User: An exposed phenylalanine sits in a loop between two cysteines of my target, a DUF6438 domain-containing protein from Sphingomonadales. I have a 64-residue minibinder to edit against it.

Target: MKIKNMIAVGLMALAGCAAQQDGLEPPRLPGDVIRFTAGRCFGACPTYTVQVSPDGSGLLEPERNTSVPGATRFTLTQAQYRRLVATLAPHRPAAGTTKTIAHGKNCERFATDMPGYVVEWTRPGQATTRLEYQSGCMDARYGRLRVAIAAVPRILDVEPMLNPKALTP

Starting binder: MELKELIRRIKEENLYRFFQQNPHLTDLKEIVRVFMKVFGLEEYDEEEVKRIFKEEGFIKFNED

Folding the sequences together gives this model.
């Protein structure tokens, strides 16, 4: 007796092995440590620094108008870290350089009461790559940058640490 | 209270969150329209609110 479909079963088993590509793979080797700093504004904006590592460790250091009293550790999934990297990648300056977007520097239309942001990408053995972005810059060409910057707290799940009203019963 | 003071109070408490939720807005006229809708100011004159934004607020916009 011959069973003709045994070869097809073998091919399906190979496809099944490819399906386990999710959280069982080794973590990626070291990428950038990303530091994101939110500066002061007029009014009650949260001011803080958050740093995330490719290993999924995070540290938020509050300054003013946050929901946490001091330095707060958190963790990221690899999916969150990769999403942050991808979201910021179009706006990353040339490696080892600083790009500044501020009134009179790469910006022609400026609103003064808005927070400034700093993004820093750091790897061992490499000069820091740095983006300095005054979010008061209203030039339309930075619209995607503003969307990306606004997304950072949401991607990292740190919004509850930054919203004082979230702590009110 | 006067409209100018009402706008000042709203901006002081909410301007950060307003732009967090509306990060793509860069045109003053559009900013004013969305601001008035979000904060329930539709009964007021849009051009007066725009003038207040230009003159009395802490945000200064150049003409397009």
């Amino acid at each position: 007796m011959k069973i003709k479909n045994m070869i097809a079963v073998g091919l399906m088993a190979l496809a099944g092995c490819a399906a386990q590509q999710d959280g069982l793979e080794p973590p990626r080797l070291p990428g950038d440590v990303i530091r994101f700093t939110a500066g002061r504004c007029f009014g009650a904006c949260p001011t803080y620094t958050v740093q995330v590592s490719p290993d999924g460790s995070g540290l938020l250091e509050p300054e003013r108008n946050t929901s946490v009293p001091g330095a707060t550790r958190f963790t990221l999934t690899q999916a969150q870290y990769r999403r942050l990297v991808a979201t910021l990648a179009p706006h990353r300056p040339a490696a080892g350089t600083t790009k500044t977007i501020a009134h009179g520097k790469n910006c022609e239309r400026f609103a003064t009461d808005m927070p400034g942001y700093v993004v820093e990408w750091t790897r061992p053995g490499q000069a820091t790559t740095r983006l300095e972005y005054q979010s008061g810059c209203m030039d339309a060409r930075y619209g995607r940058l503003r969307v990306a910057i606004a997304a950072v707290p949401r991607i990292l799940d740190v919004e509850p640490m930054l919203n004082p009203k979230a702590l009110t019963p | 209270m006067e409209l100018k003071e009402l706008i000042r109070r709203i901006k002081e408490e909410n301007l950060y969150r307003f732009f967090q939720q509306n990060p793509h807005l860069t045109d003053l006229k559009e900013i004013v329209r969305v601001f008035m809708k979000v904060f329930g100011l539709e009964e007021y004159d849009e051009e007066e609110v725009k003038r207040i934004f230009k003159e009395e607020g802490f945000i200064k916009f150049n003409e397009d």

Advisor: Every structure and outcome here is computed, with no experimental check. Each candidate is built on the best design so far, the reference, and compared with it. The first reference is your starting binder, which has no reliable placement on the target.

User: Binder F58 is in a loop, with no dependable contacts. Does F58->I weaken or strengthen predicted binding?

Advisor: It weakens it. The binder remains unplaced, so contacts cannot say why.

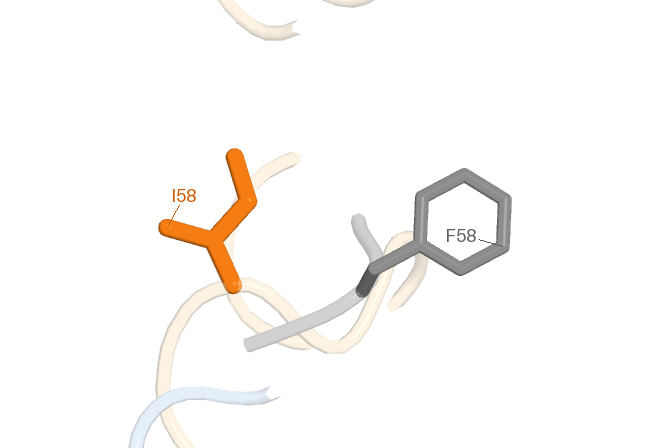
F58->I, with the old binder overlaid on the new pose and no target residue near enough to draw; close-ups show old side chains gray, new ones orange and target residues blue. Here and below, any dashes link polar atoms that lie close in one sampled model; the text follows the consensus of the predictions, so the two can differ.

User: Binder F19, in helix 1, also has no established partner. Would F19->V hurt the grip?

Advisor: Yes, predicted binding weakens, still without a settled pose. Valine is smaller and less suited to helices, which may matter.

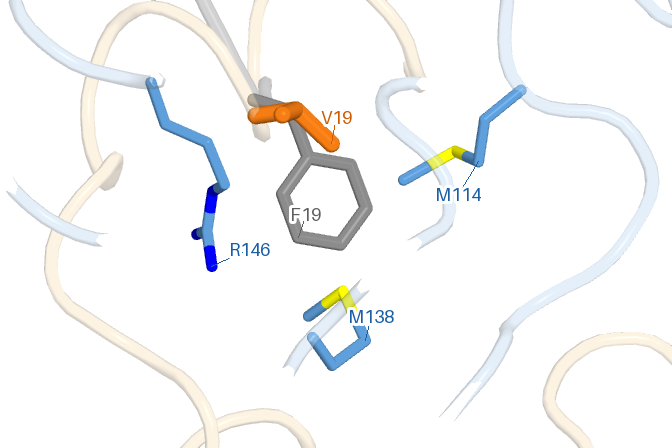
F19->V, with target M114, M138 and R146.

User: Back at the unplaced loop residue F58, would an F58->L variant lose grip?

Advisor: No, its predicted grip stays about the same, and the pose stays uncertain. Leucine may replace the ring better than isoleucine does, but the reference is unchanged.

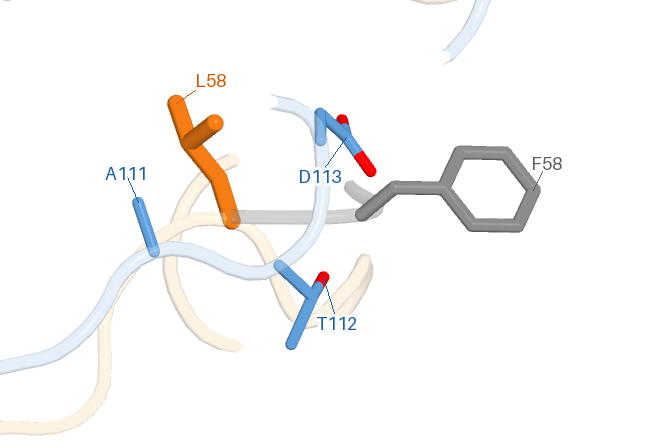
F58->L, with the old binder overlaid on the new pose, and target A111, T112 and D113.

User: Binder L25 is a loop residue without reliable contacts. Can L25->F be regarded as beneficial?

Advisor: No, it is predicted to be detrimental. No trustworthy interface emerges to explain it.

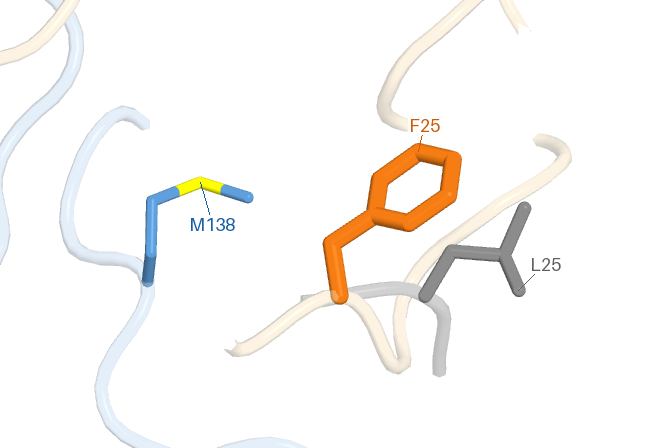
L25->F, with target M138.

User: Binder E12, in helix 1, has no defined partner either. Is binding enhanced by E12->P?

Advisor: No, it is diminished in the prediction, and the binder stays unplaced. Proline lacks a backbone NH and may disrupt the helix.

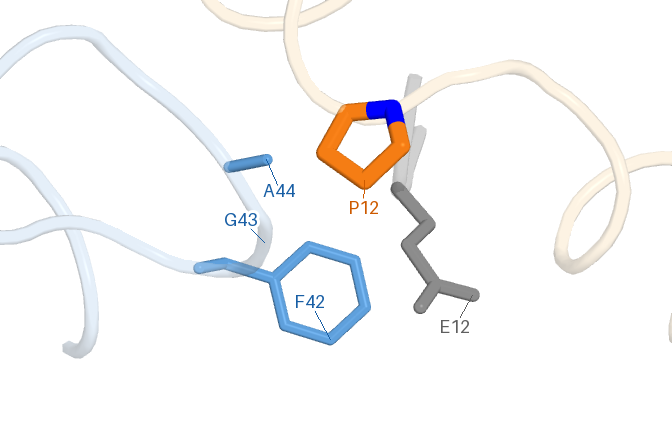
E12->P, with target F42, G43 and A44.

User: Binder I59 is another loop residue with no settled contacts. Does I59->L weaken or strengthen binding?

Advisor: It strengthens predicted binding and becomes the reference. The binder now finds a position, with L59 grazing target A111 and M138. Such light contact explains little, though moving the branch away from the backbone may free the loop to adjust.

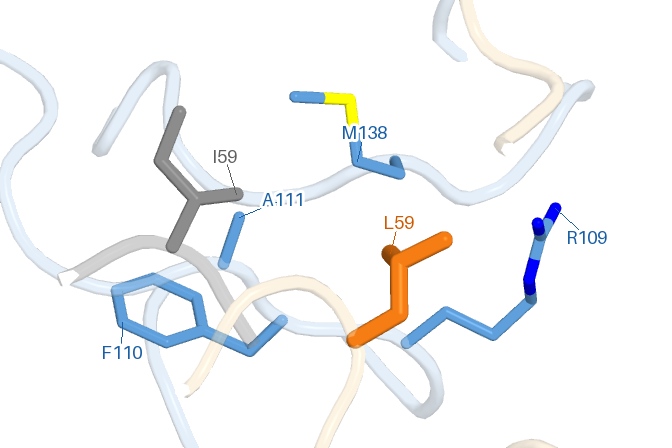
I59->L, with the old binder overlaid on the new pose, and target R109, F110, A111 and M138.

User: Binder E63, in the terminal loop, lies against target R109 and forms a salt bridge with it. Would E63->F hurt the grip?

Advisor: No, it is predicted to improve it, and joins the reference. F63 rests against target R109, F110 and M138. Binder F58 and L59 now meet target F42, and the L59 backbone hydrogen-bonds to T112. Meanwhile, binder K11 loses its salt bridge to target D113, E12 its backbone bond to A44, and L15 its contact with M114. Covering a largely nonpolar patch with a ring probably outweighs these losses.

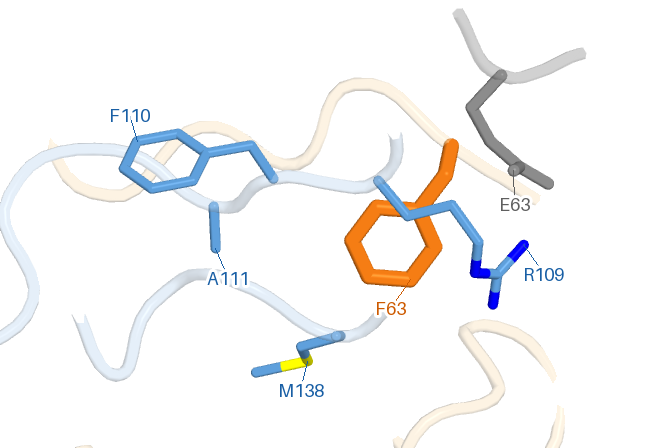
E63->F, with target R109, F110, A111 and M138.

User: Binder loop residue T26 contacts target M138 and hydrogen-bonds through its backbone to R109. Would a T26->I variant lose grip?

Advisor: Yes, its predicted grip loosens. The binder adopts a different pose, with the I26 backbone bonding to target R144. The small polar threonine may help shape the loop for the earlier fit.

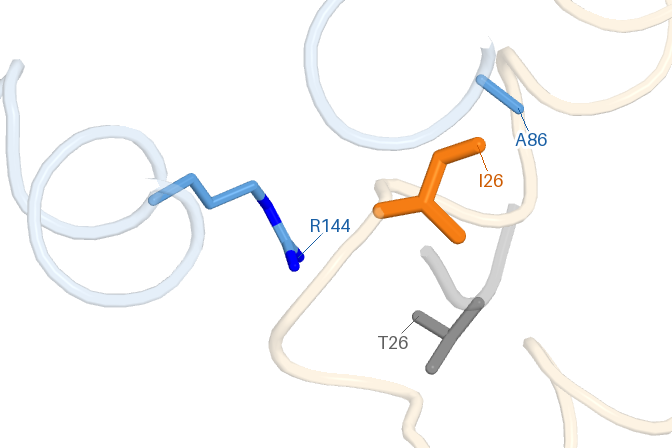
T26->I, with the old binder overlaid on the new pose, and target A86 and R144.

User: Binder L25 now brushes target M138 and R146. Can L25->V be regarded as beneficial?

Advisor: No, the prediction is detrimental. V25 only skims R146. Binder T26 gains contact with that arginine, while N62 loses a hydrogen bond to target H103. Since both a larger and a smaller residue fare poorly, leucine's shape may position the loop.

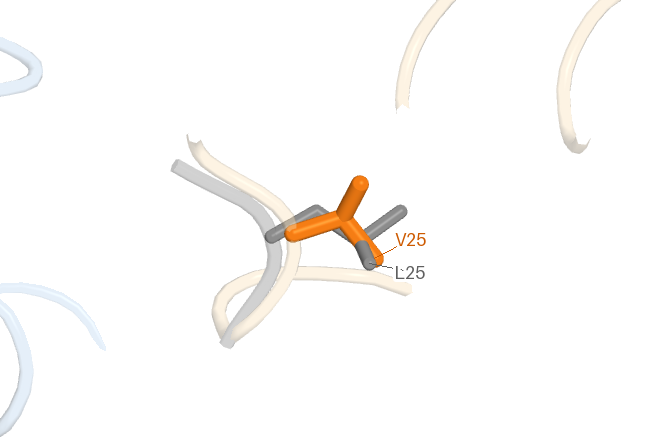
L25->V, with no target residue near enough to draw.

User: Binder D27, in a loop, and L28, in helix 2, graze target R109. F58 and L59 lie against F42 and D113, and the L59 backbone bonds to T112 and D113. Is binding enhanced by D27->E/L28->M/F58->Y/L59->E?

Advisor: No, predicted binding is greatly diminished, and the pose becomes unreliable. A glutamate at 59 could repel target D113, but no single edit can be blamed.

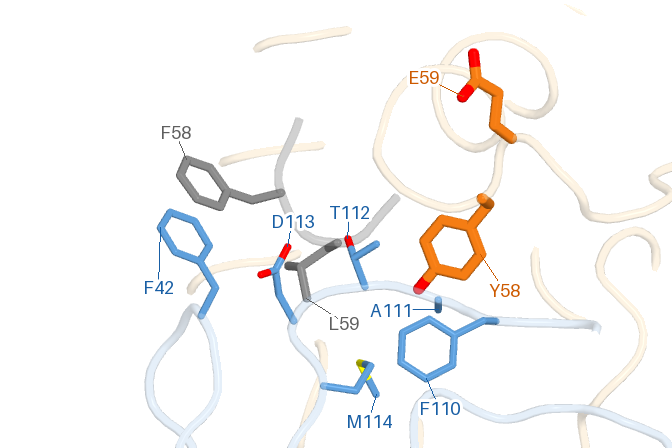
F58->Y/L59->E, overlaid on the earlier design's pose, with target F42, T112, D113 and M114.

User: Binder D64, at the chain's end, makes a backbone hydrogen bond to target R109. Does D64->F weaken or strengthen binding?

Advisor: It weakens predicted binding. F64 makes only glancing contact with R109, the bond disappears, and binder L59 leaves target F42. An acid probably suits the arginine's surroundings better than a ring with little to cover.

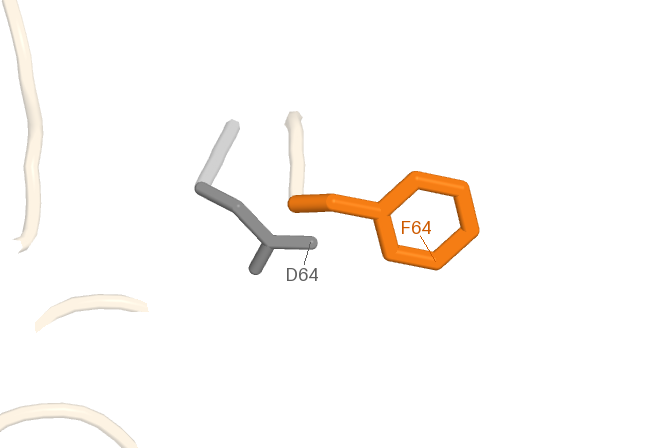
D64->F, with no target residue near enough to draw.

User: Binder L59 contacts target F42 and D113, with backbone bonds to T112 and D113. Would L59->R hurt the grip?

Advisor: No, it improves the predicted grip and becomes the reference. R59 hydrogen-bonds to the backbone of target F42, keeps the backbone bond to D113, and lies along D113 and M114. Its T112 bond goes, as does the bond from binder D64 to target R109. Arginine's long stem may preserve packing while its tip adds a polar anchor.

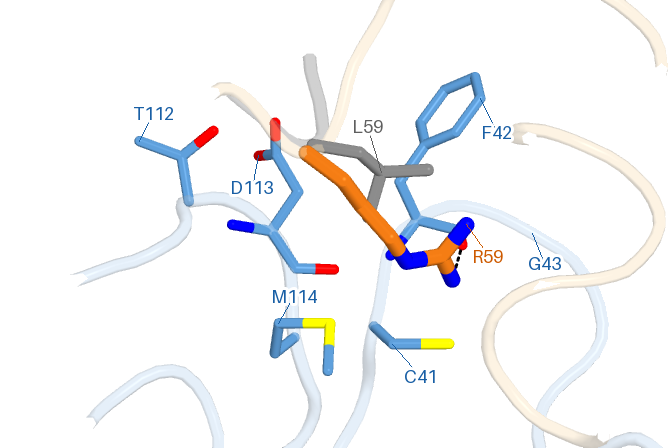
L59->R, with target F42, T112, D113 and M114.

User: In binder helix 1, N14 has no lasting contact and R17 brushes target K165. Binder D27 grazes R109, and R59 engages F42, D113 and M114. Would an N14->Y/R17->E/D27->T/R59->L variant lose grip?

Advisor: No, its predicted grip tightens, and all these edits enter the reference. Y14 and E17 both settle against target K165 and L167, while T27 still only grazes R109. L59 lies against D113 and M114, with backbone bonds to T112 and D113.

Binder E12 regains its backbone bond to target A44, Q20 bonds to the backbone of A150, and Q21 meets L167. Broader engagement by helix 1 plausibly explains the gain, but the edits share the credit, and this does not show that leucine beats arginine at 59.

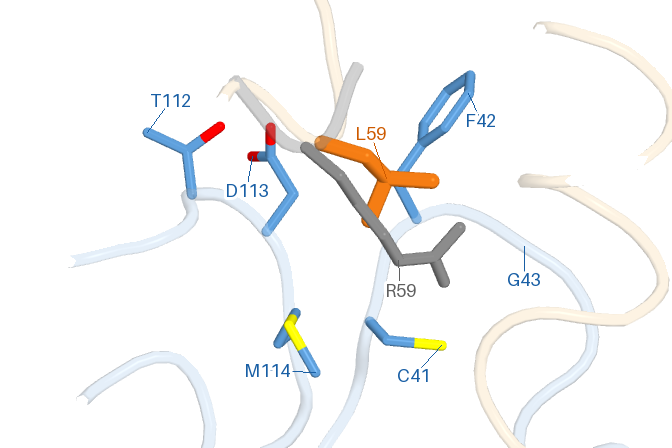
R59->L, with target F42, T112, D113 and M114.

User: Binder E12 now rests on target F42 and shares a backbone hydrogen bond with A44. Can E12->I be regarded as beneficial?

Advisor: No, it is predicted to be strongly detrimental, leaving no dependable pose. Isoleucine branches close to the backbone and, like proline, may disturb the local geometry, so a neighboring target ring is not enough reason to add a hydrophobe.

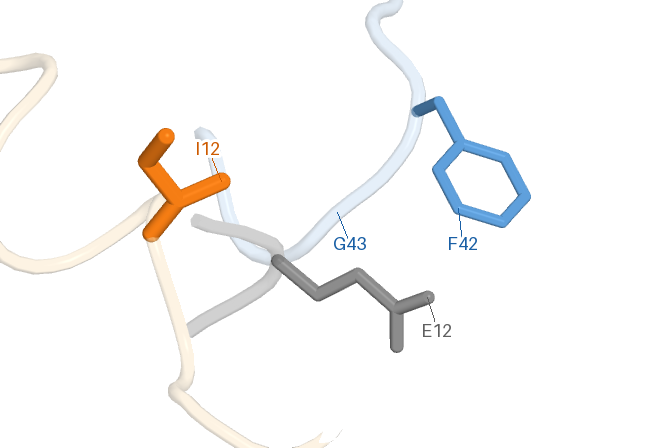
E12->I, overlaid on the earlier design's pose, with target F42 and G43.

User: Binder L25 still lightly touches target M138 and R146. Is binding enhanced by L25->M?

Advisor: No, it is diminished in the model. The M25 backbone bonds to target R146, binder P23 meets R146, and N62 meets R109. However, binder E12 leaves target F42, and L59 loses its T112 bond and its packing against D113. Again, replacing this leucine seems to shift the fit elsewhere.

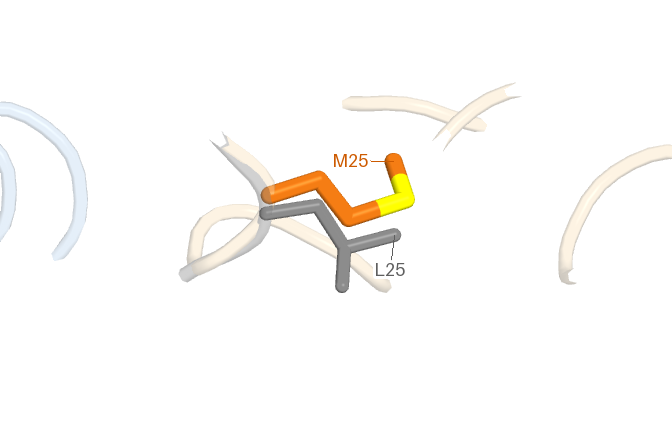
L25->M, with no target residue near enough to draw.

User: Binder E17 sits against target K165 and L167. Does E17->K weaken or strengthen binding?

Advisor: It weakens predicted binding sharply. K17 holds no consistent contact, and binder Q20 loses its bond to target A150. Repulsion from K165 is plausible, although earlier references tolerate arginine here with little contact, so the penalty may depend on the helix lying this close.

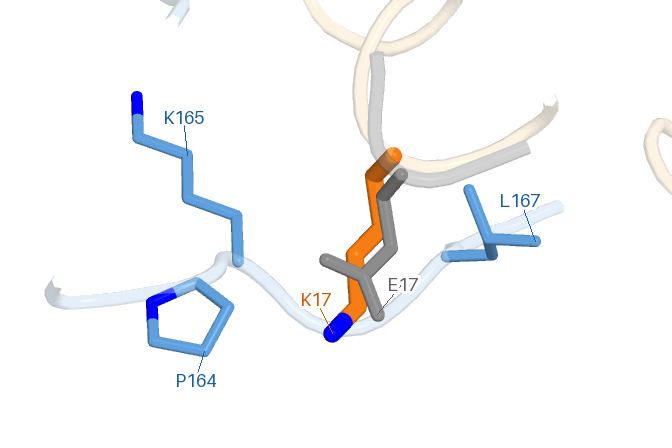
E17->K, with target P164, K165 and L167.

User: Binder F19 now nestles against target M114 and M138. Would F19->H hurt the grip?

Advisor: Yes, predicted binding weakens. H19 keeps M114 but loses M138, although binder P23 gains contact with target R146. Together with the valine result, this suggests that spanning both methionines takes a large nonpolar side chain.

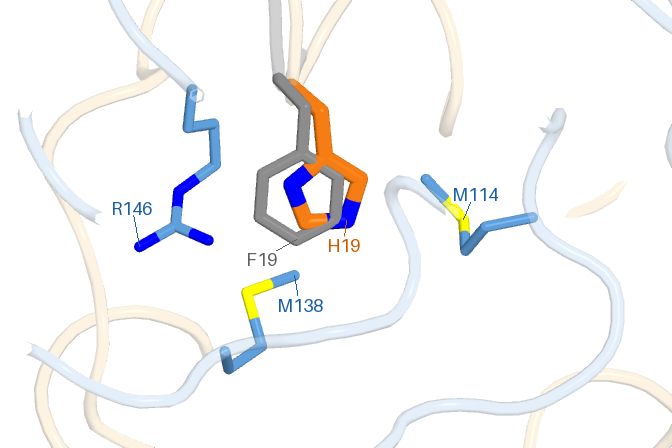
F19->H, with target M114, M138 and R146.

User: Binder E13, in helix 1, just skims target A44 and K165. Would an E13->V variant lose grip?

Advisor: Yes, its predicted grip loosens greatly, and the binder has no reliable placement. Those faint contacts hardly explain so large a drop. Valine may destabilize the helix or remove a helpful charge near K165.

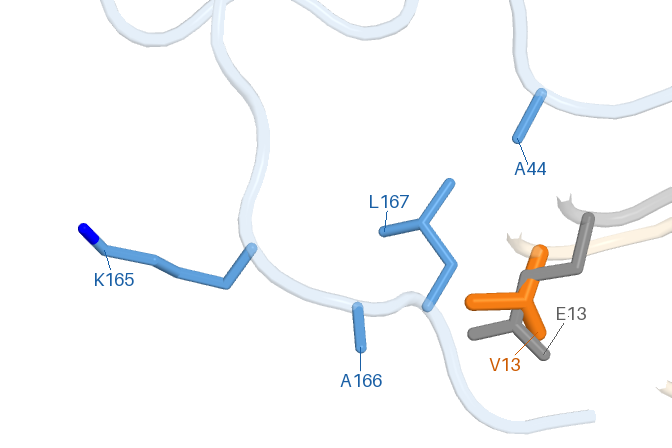
E13->V, with target A44, K165, A166 and L167.

User: Which design is best overall?

Advisor: The reference carrying N14->Y/R17->E/D27->T/I59->L/E63->F. Its predicted binding is far better than the starting binder's, and its interface is modelled with confidence.

Final binder: MELKELIRRIKEEYLYEFFQQNPHLTTLKEIVRVFMKVFGLEEYDEEEVKRIFKEEGFLKFNFD

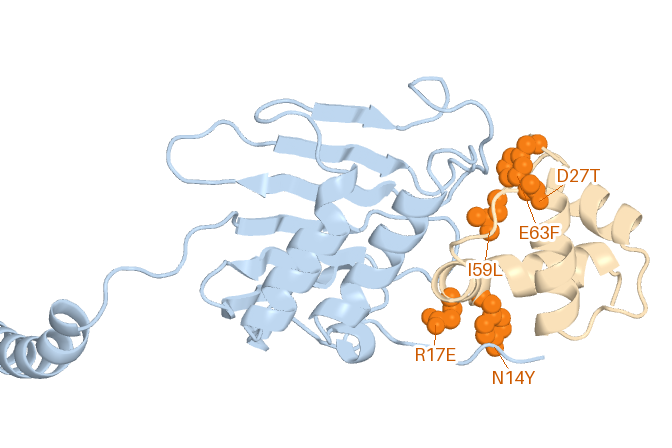
The whole final complex, with the target pale blue, the binder pale orange and side chains that differ from the start as orange spheres.

User: What does this target want from a binder?

Advisor: The predictions favor a helix and a terminal loop working together. On binder helix 1, they favor a large nonpolar ring at 19 across target M114 and M138, and tyrosine at 14 with glutamate at 17 beside K165 and L167. Binder Q21, V38 and F39 also surround L167. Binder Y16 covers target C45 and P46, Q20 and P23 meet the helix around A150, and E12 holds F42 and A44.

The terminal loop follows target R109 through M114, using backbone hydrogen bonds from binder L59, K60, N62 and D64. Here the predictions favor F58 against target F42, leucine or arginine at 59, an aromatic ring at 63 over R109, F110 and M138, and aspartate at 64.

They disfavor proline or isoleucine at binder position 12, valine at 13, lysine at 17, smaller or more polar residues at 19, and a ring at 64. They also favor keeping L25 and T26, which seem to position the binder: even a residue with little direct contact can be costly to replace.